# Fitting a minibinder to the sheet of CyaY

The surface this binder covers is a face of β-sheet, with its bordering loops, on the iron-sulfur cluster assembly protein CyaY from Gammaproteobacteria.

Target sequence: MQYTSKLVGSKKRGVKRVQDSEFHELVDELFNRIEDGIDGLDQDVDVDASGGILTIEFADGTTAIISRQISNHEVWIAAKSGGYHLSLDENHTWICTATGEDLPALLSRVISVQAGAQITICN

Starting minibinder, 82 residues: SKKKTLREVIEELKKLRSKEPDEEIRKKLSELIRKFEEMARLPGEDPNLLVKLFKVVAKVFKDNEKMADEAISIVMDTYNRN

Backbone model:
Amino acid sequence: MQYTSKLVGSKKRGVKRVQDSEFHELVDELFNRIEDGIDGLDQDVDVDASGGILTIEFADGTTAIISRQISNHEVWIAAKSGGYHLSLDENHTWICTATGEDLPALLSRVISVQAGAQITICN
Amino acid sequence: SKKKTLREVIEELKKLRSKEPDEEIRKKLSELIRKFEEMARLPGEDPNLLVKLFKVVAKVFKDNEKMADEAISIVMDTYNRN
């Protein structure tokens, strides 16, 4: 068998840390889910993906952004309510380290506050 | 206050600049610091201040992902402390 290239060197490192390339793939997948979730809303909430950052615009003129932090393999959310950071757990679930909320719970809460309406996304 | 926290961010960025050996990166850090100082001098509260700081970092360091990441970490770490 002449192939095994996708497995070369990928899993020899520690159990708790993914490779940088896998981190970027997981974040790209997450950002696509968030974009799709926001595009599907009835509320006047817009999202723009540019420069590796999601910018979310709300009807009242406020914004939120979602970005990645490469050095710690985290996703960061900056919103009117504050700043939040999420890390991957062993099941590839994004968890807010300060509150224990998963990404759907955290983002739904943050967006609902800024939109002034009950919103559930990325479930 | 959010403006006091922004002034702390500016001081951390100045420390980062003082240790930076690359002249082009130092110039970009000076540009970022200047923009943040202008924002710190504006009167009133800005509910979008944190988001605007992120956008300025992304614009100044559009060609340098590592420096953008480091500058954003300074912003977020400082705001999370306060």
């Amino acid at each position: 068998m002449q192939y095994t290239s996708k497995l070369v060197g990928s899993k020899k490192r520690g159990v708790k840390r993914v490779q940088d390339s896998e981190f970027h793939e997981l974040v790209d997948e997450l950002f696509n889910r968030i974009e799709d979730g926001i595009d599907g809303l009835d509320q006047d909430v817009d999202v723009d993906a540019s420069g590796g950052i999601l910018t979310i615009e709300f009807a009242d003129g406020t914004t939120a952004i979602i970005s990645r932090q490469i050095s710690n393999h985290e996703v960061w959310i900056a919103a009117k309510s504050g700043g939040y950071h999420l890390s991957l757990d062993e099941n590839h679930t994004w968890i807010c380290t300060a509150t224990g909320e998963d990404l759907p719970a955290l983002l739904s809460r943050v967006i609902s506050v800024q939109a002034g309406a009950q919103i559930t996304i990325c479930n | 206050s959010k403006k006091k926290t922004l002034r702390e961010v500016i001081e951390e960025l100045k420390k980062l600049r003082s240790k930076e050996p690359d002249e082009e990166i130092r110039k970009k850090l000076s540009e970022l610091i200047r923009k943040f100082e202008e924002m710190a001098r504006l009167p009133g509260e800005d509910p979008n201040l944190l988001v605007k700081l992120f956008k300025v970092v992304a614009k100044v360091f559009k060609d340098n992902e590592k420096m953008a990441d480091e500058a954003i970490s300074i912003v977020m770490d400082t705001y999370n402390r306060n």

Every structure and binding effect here is computed, and none is measured. Each design makes substitutions in the parent, meaning the best binder so far.

## 1. Binder positions 51 and 73

Problem: Suppose we pass over proline in place of Val51 with arginine in place of Ser73. Do we miss a better binder?

Solution: Yes, predicted binding improves. The starting binder has no reliable placement on CyaY. Now Pro51, in helix 3, rests on target Ala78 and Ala79, while Arg73, in helix 4, grazes target Gln69, Ser71, Asn72 and Trp76. This design cannot apportion the credit, and both substitutions carry forward.

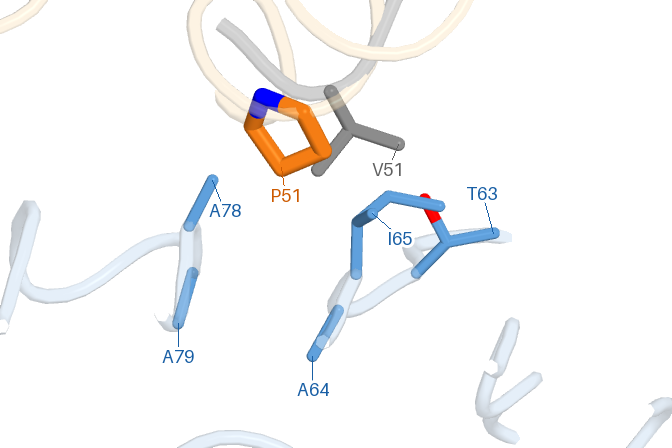
Proline (orange) in place of Val51 (gray), with target Thr63, Ala64, Ile65, Ala78 and Ala79 (blue). Here and below, any dashes link polar atoms that lie close in one sampled model; the discussion ignores those that don't recur across predictions.

## 2. Binder position 80

Problem: Can you say whether glutamate in place of Asn80 raises binding?

Solution: It does, by a large predicted margin. On helix 4, asparagine only brushes target Gly83 and His85, whereas glutamate lies against His85 and hydrogen-bonds to it. Its longer reach and carboxylate probably suit the imidazole ring. Binder Pro51 also gains contact with target Thr63 and Ala64, and binder Lys55 bonds to target Thr55. Glu80 joins the parent.

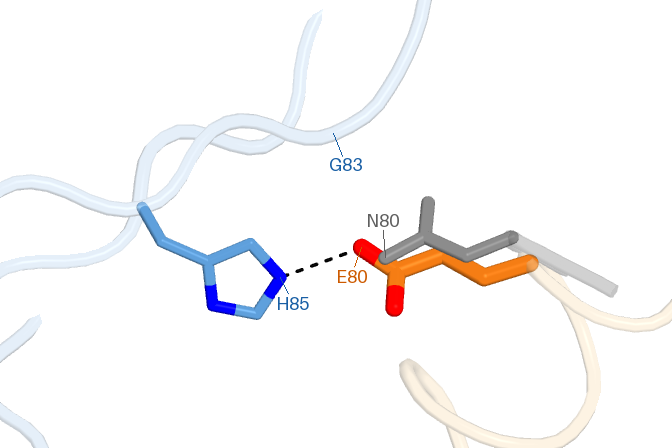
Glutamate in place of Asn80, with target Gly83 and His85.

## 3. Binder positions 55 and 65

Problem: With valine in place of Lys55 and leucine in place of Glu65, does the design retain less affinity than its parent?

Solution: Yes, far less is predicted. Valine, in helix 3, still meets target Ile65 but cannot hydrogen-bond to Thr55. Leucine, in helix 4, gives up glutamate's contact with target Ile70. Binder Asp69 also loses hydrogen bonds to target Gln69 and Ser71, although binder Arg73 settles against that glutamine. Either substitution could be responsible, and neither stays.

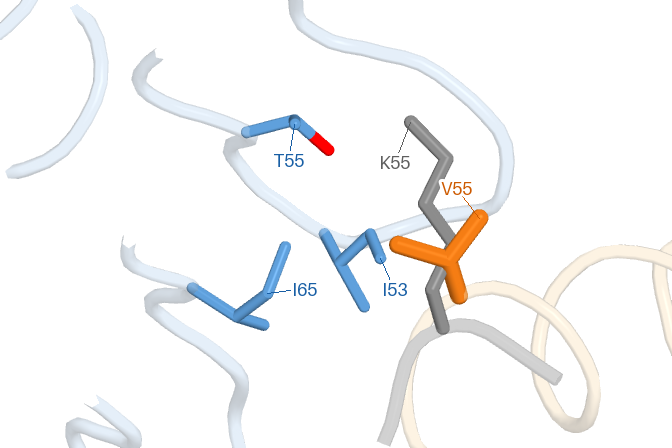
Valine in place of Lys55, with target Ile53, Thr55 and Ile65.

## 4. Binder position 80

Problem: How is binding affected by arginine in place of Glu80?

Solution: Very negatively, in the model. Arginine still leans on target His85, but the hydrogen bond disappears, plausibly because a positive donor replaces a negative acceptor. Contacts with target Ile53, Ala64 and Trp76 also go, while binder Asn48 gains a bond to the backbone of target Gly61. We keep glutamate.

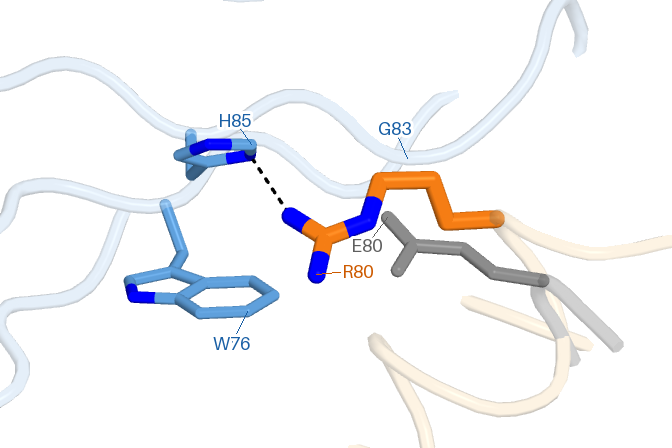
Arginine in place of Glu80, with target Trp76, Gly83 and His85.

## 5. Binder position 51

Problem: Does valine in place of Pro51 reduce affinity?

Solution: Yes, predicted affinity falls steeply. Proline nestles among target Thr63, Ala64, Ala78 and Ala79, and with valine the binder cannot be reliably placed. This reversal shows that proline matters in its own right, so it stays. Its compact ring may fit these small residues while stiffening the beginning of helix 3.

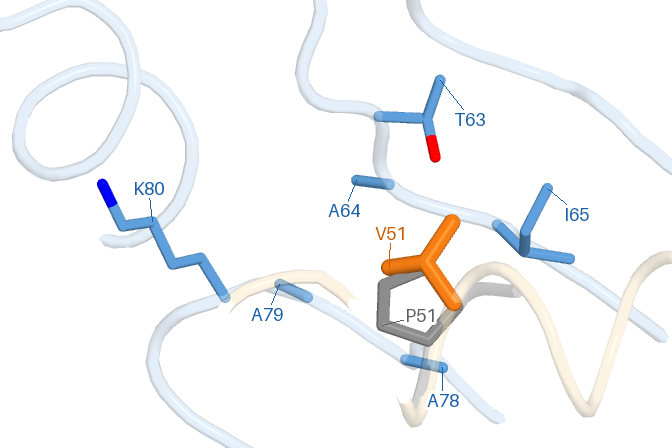
Valine in place of Pro51, overlaid on the parent's pose, with target Thr63, Ala64, Ala78 and Ala79.

## 6. Binder positions 55 and 66

Problem: If we skip leucine in place of Lys55 with glutamate in place of Lys66, do we overlook a better binder?

Solution: No, predicted binding is about the same. Leucine only skims target Ile53, Thr55 and Ile65, so lysine's hydrogen bond to Thr55 appears dispensable. At position 66, in helix 4, neither side chain holds a lasting contact with CyaY. The parent stands.

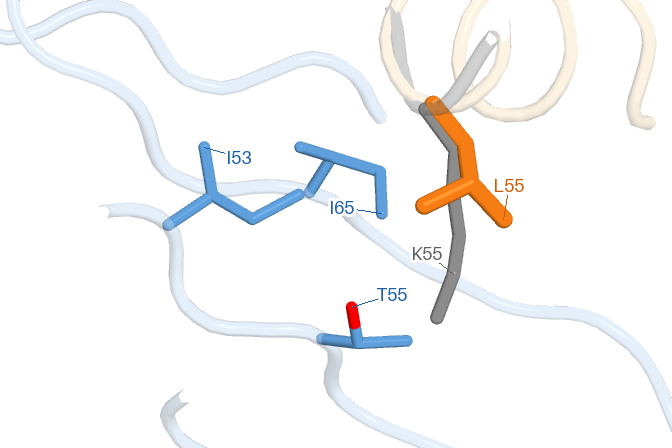
Leucine in place of Lys55, with target Ile53, Thr55 and Ile65.

## 7. Binder position 58

Problem: Would you say leucine in place of Ala58 raises binding?

Solution: It doesn't; computed binding drops sharply. Both side chains reach from helix 3 to target Ile53. With leucine, however, binder Pro51, Asp69 and Glu80 lose their packing against target Ala64, Ile70 and His85, respectively, though binder Leu50 picks up target Gly82. The added bulk probably shifts the binder on the sheet. Alanine remains.

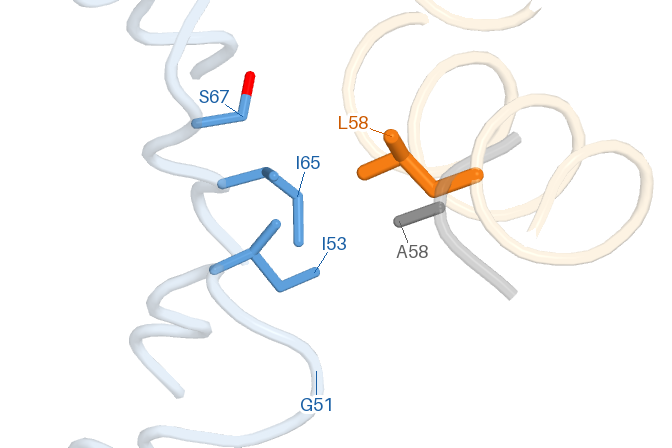
Leucine in place of Ala58, with target Gly51, Ile53, Ile65 and Ser67.

## 8. Binder position 80

Problem: Does the design with histidine in place of Glu80 hold less affinity than the parent?

Solution: Yes, much less, by prediction. The new ring touches target His85 without hydrogen-bonding to it, and binder Lys55 loses its bond to target Thr55. Contact with His85 alone seems insufficient, so glutamate stays.

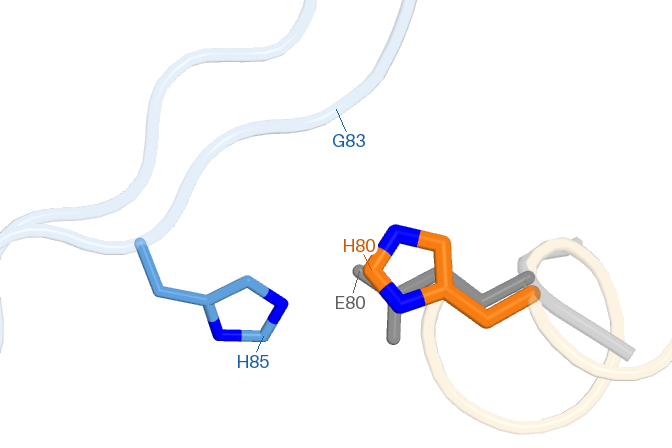
Histidine in place of Glu80, with target Gly83 and His85.

## 9. Binder position 48

Problem: How does binding respond to tyrosine in place of Asn48?

Solution: Positively, in the prediction. In this binder loop, asparagine touches target Thr62 and hydrogen-bonds to the backbone and side chain of Thr63. Tyrosine gives up those bonds and spreads across target Thr62, Lys80 and Gln114. Binder Pro47 loosens from target Lys80, and binder Pro51 from target Thr63 and Ala64. The gain could reflect either tyrosine's arrival or asparagine's removal. Tyr48 carries forward.

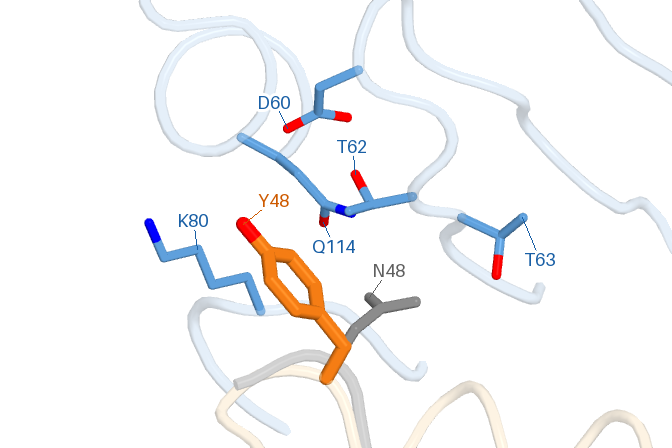
Tyrosine in place of Asn48, with target Thr62, Thr63, Lys80 and Gln114.

## 10. Binder position 47

Problem: Does aspartate in place of Pro47 lower affinity?

Solution: No, expected affinity hardly moves. Either loop residue merely grazes target Lys80, so the added negative charge yields no salt bridge. Binder Pro51 regains target Thr63 without evident benefit, and the parent is unchanged.

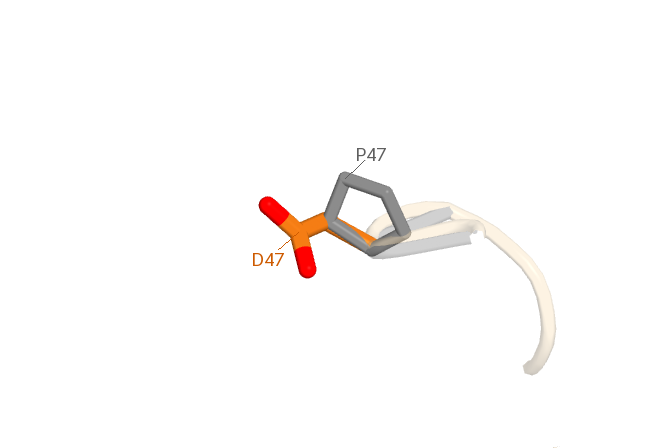
Aspartate in place of Pro47, with no target residue near enough to draw.

## 11. Binder position 48

Problem: Suppose we leave out tryptophan in place of Tyr48. Would that cost us a better binder?

Solution: No, leave it out; predicted binding declines greatly. Tryptophan keeps tyrosine's contacts with target Thr62 and Lys80 but loses Gln114. That small difference hardly explains the drop, though the larger double ring may be awkward to accommodate.

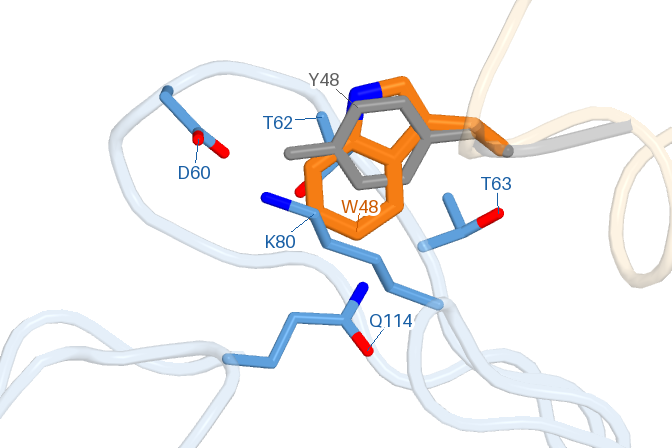
Tryptophan in place of Tyr48, with target Thr62, Lys80 and Gln114.

## 12. Binder position 69

Problem: Can you say whether histidine in place of Asp69 strengthens binding?

Solution: It doesn't; modelled binding is far weaker. From helix 4, aspartate hydrogen-bonds to the backbone of target Ile70 and Ser71 and to the serine's side chain. Histidine bonds to the backbone of target Arg68 instead, while its own backbone keeps the link to target Gln69. Binder Lys55 and Glu65 also let go of target Thr55 and Ile70, respectively. The rigid ring may sit poorly along this stretch, and we discard it.

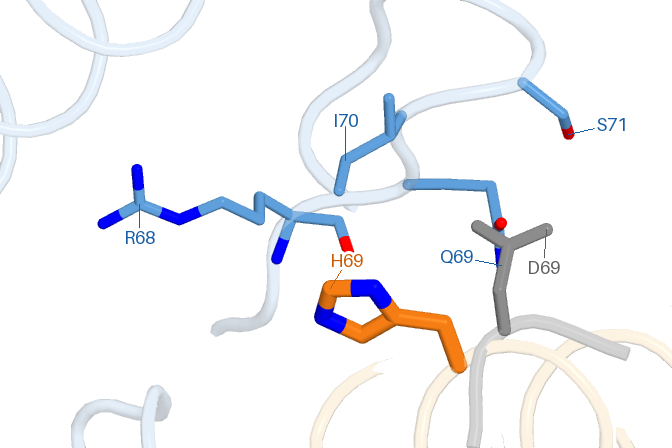
Histidine in place of Asp69, with target Arg68, Gln69, Ile70 and Ser71.

## 13. Binder positions 50 and 80

Problem: With alanine in place of Leu50 and lysine in place of Glu80, is less of the parent's affinity retained?

Solution: Yes, predicted affinity is far lower, and no dependable bound arrangement emerges. In the parent, Leu50 in helix 3 covers target Ala78, and Glu80 bonds to target His85. Trimming one and reversing the other's charge could each hurt, but we cannot separate them here. Neither is kept.

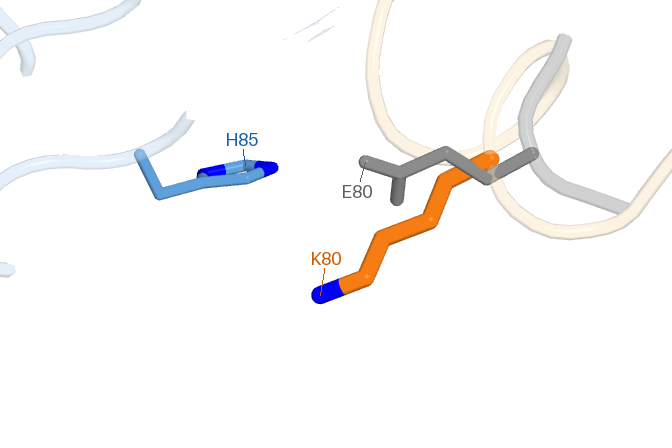
Lysine in place of Glu80, with target His85.

## 14. Binder position 69

Problem: Does glutamine in place of Asp69 reduce affinity?

Solution: No, it raises predicted affinity. Glutamine preserves aspartate's packing against target Gln69 and Ile70, the bond from its own backbone to target Gln69, and the bond to the backbone of Ile70. It adds contact with target Arg68 and sheds the Ser71 bonds, while binder Glu65 slips off target Ile70. Perhaps a flexible amide can reach Arg68 and still bond to Ile70, which histidine does not manage. Glutamine enters the parent.

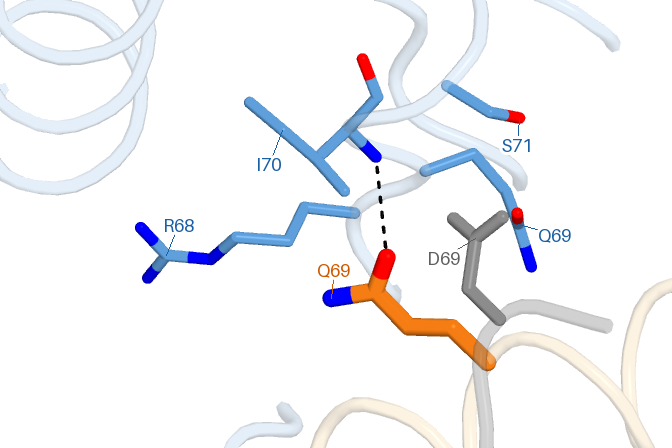
Glutamine in place of Asp69, with target Arg68, Gln69, Ile70 and Ser71.

## 15. Binder position 80

Problem: What happens to binding with asparagine in place of Glu80?

Solution: It suffers heavily in the model. Asparagine does hydrogen-bond to target His85 here, but no longer lies against it. A hydrogen bond alone therefore seems insufficient too, which points to glutamate's length, charge or both. Glu80 stays.

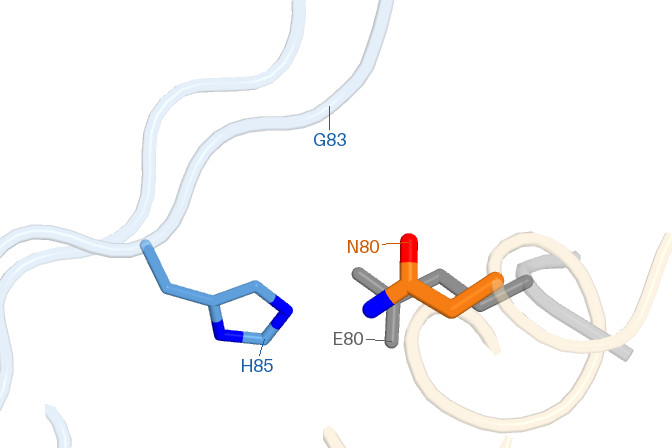
Asparagine in place of Glu80, with target Gly83 and His85.

## 16. Binder position 50

Problem: If we set aside glycine in place of Leu50, do we miss a better binder?

Solution: No, predicted binding is far poorer, with no trustworthy placement on CyaY. Glycine removes the side chain that covers target Ala78, and it also tends to destabilize helices. Either effect could explain the loss. We retain leucine.

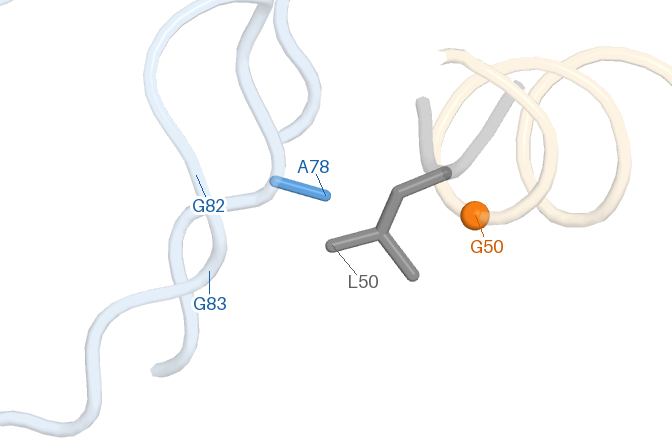
Glycine in place of Leu50, with target Ala78, Gly82 and Gly83.

## 17. Binder position 73

Problem: Would you say lysine in place of Arg73 raises binding?

Solution: It doesn't; computed binding is essentially flat. Lysine loses arginine's hydrogen bond to target Ser71 but still lies along target Trp76. Either long, positive side chain apparently suits that aromatic ring. The parent keeps arginine.

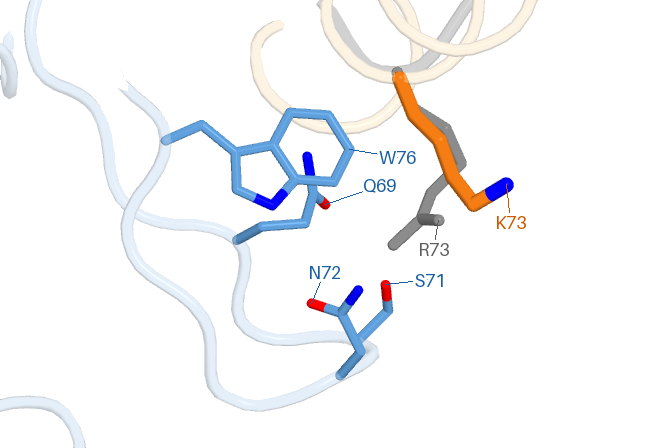
Lysine in place of Arg73, with target Gln69, Ser71, Asn72 and Trp76.

## 18. Binder position 65

Problem: Does the design with leucine in place of Glu65 retain less affinity than the parent?

Solution: No, about the same is predicted. Glutamate now only brushes target Arg68, and leucine is just as loosely engaged with target Gly51 and Gly52. This casts suspicion on valine for the loss in design 3, although the parents differ. Glu65 remains.

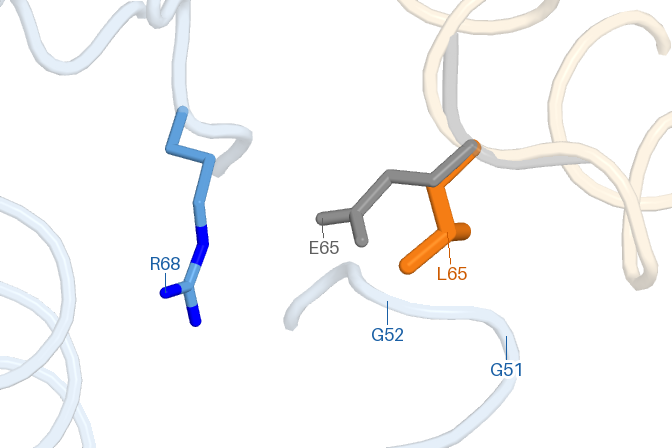
Leucine in place of Glu65, with target Gly51, Gly52 and Arg68.

## 19. Binder position 48

Problem: How is binding affected by serine in place of Tyr48?

Solution: Hardly at all, by prediction. Serine keeps target Thr62 but loses Lys80 and Gln114. Binder Pro47 and Pro51 settle back onto target Lys80 and Thr63, respectively, which may compensate. An aromatic ring thus seems optional, though tyrosine stays.

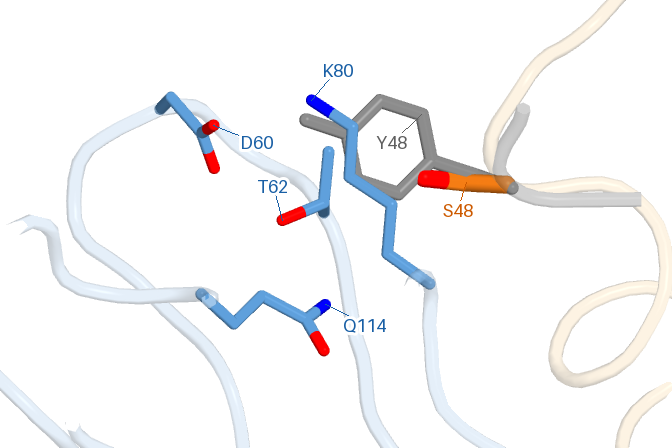
Serine in place of Tyr48, with target Thr62, Lys80 and Gln114.

## What CyaY wants from a binder

Design 14 is the best overall, with a confidently modelled interface and far better predicted binding than the start. Its substitutions give it Tyr48, Pro51, Gln69, Arg73 and Glu80.

Final sequence: SKKKTLREVIEELKKLRSKEPDEEIRKKLSELIRKFEEMARLPGEDPYLLPKLFKVVAKVFKDNEKMAQEAIRIVMDTYERN

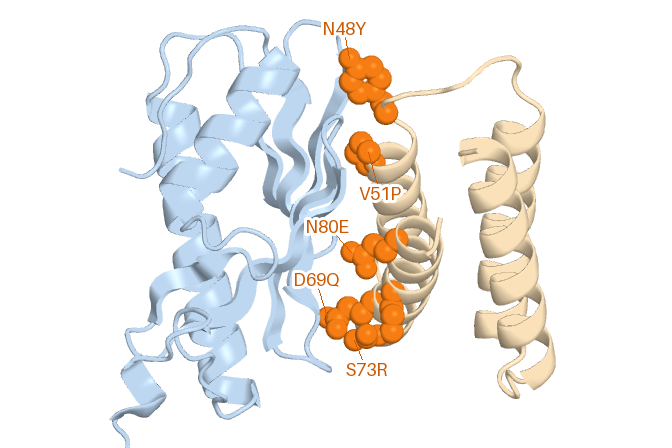
The final complex, with CyaY pale blue, the binder pale orange and side chains that differ from the start as orange spheres.

On binder helix 3, the predictions favor a close nonpolar fit: leucine at 50 over target Ala78, proline at 51 over target Ala78 and Ala79, and a small alanine at 58 against target Ile53. On helix 4, they favor glutamine at 69 along target Arg68 to Ile70, arginine or lysine at 73 on target Trp76, and especially glutamate at 80, both touching and hydrogen-bonding to target His85. Binder Phe54, Ile72 and Met76 also gather around target Trp76, although no design tests them.

The predictions leave more freedom at binder positions 47, 65 and 66, and accept tyrosine or serine at 48 and lysine or leucine at 55. They disfavor tryptophan at 48, glycine at 50, valine at 51 and probably at 55, leucine at 58, histidine at 69, and every tested alternative to glutamate at 80.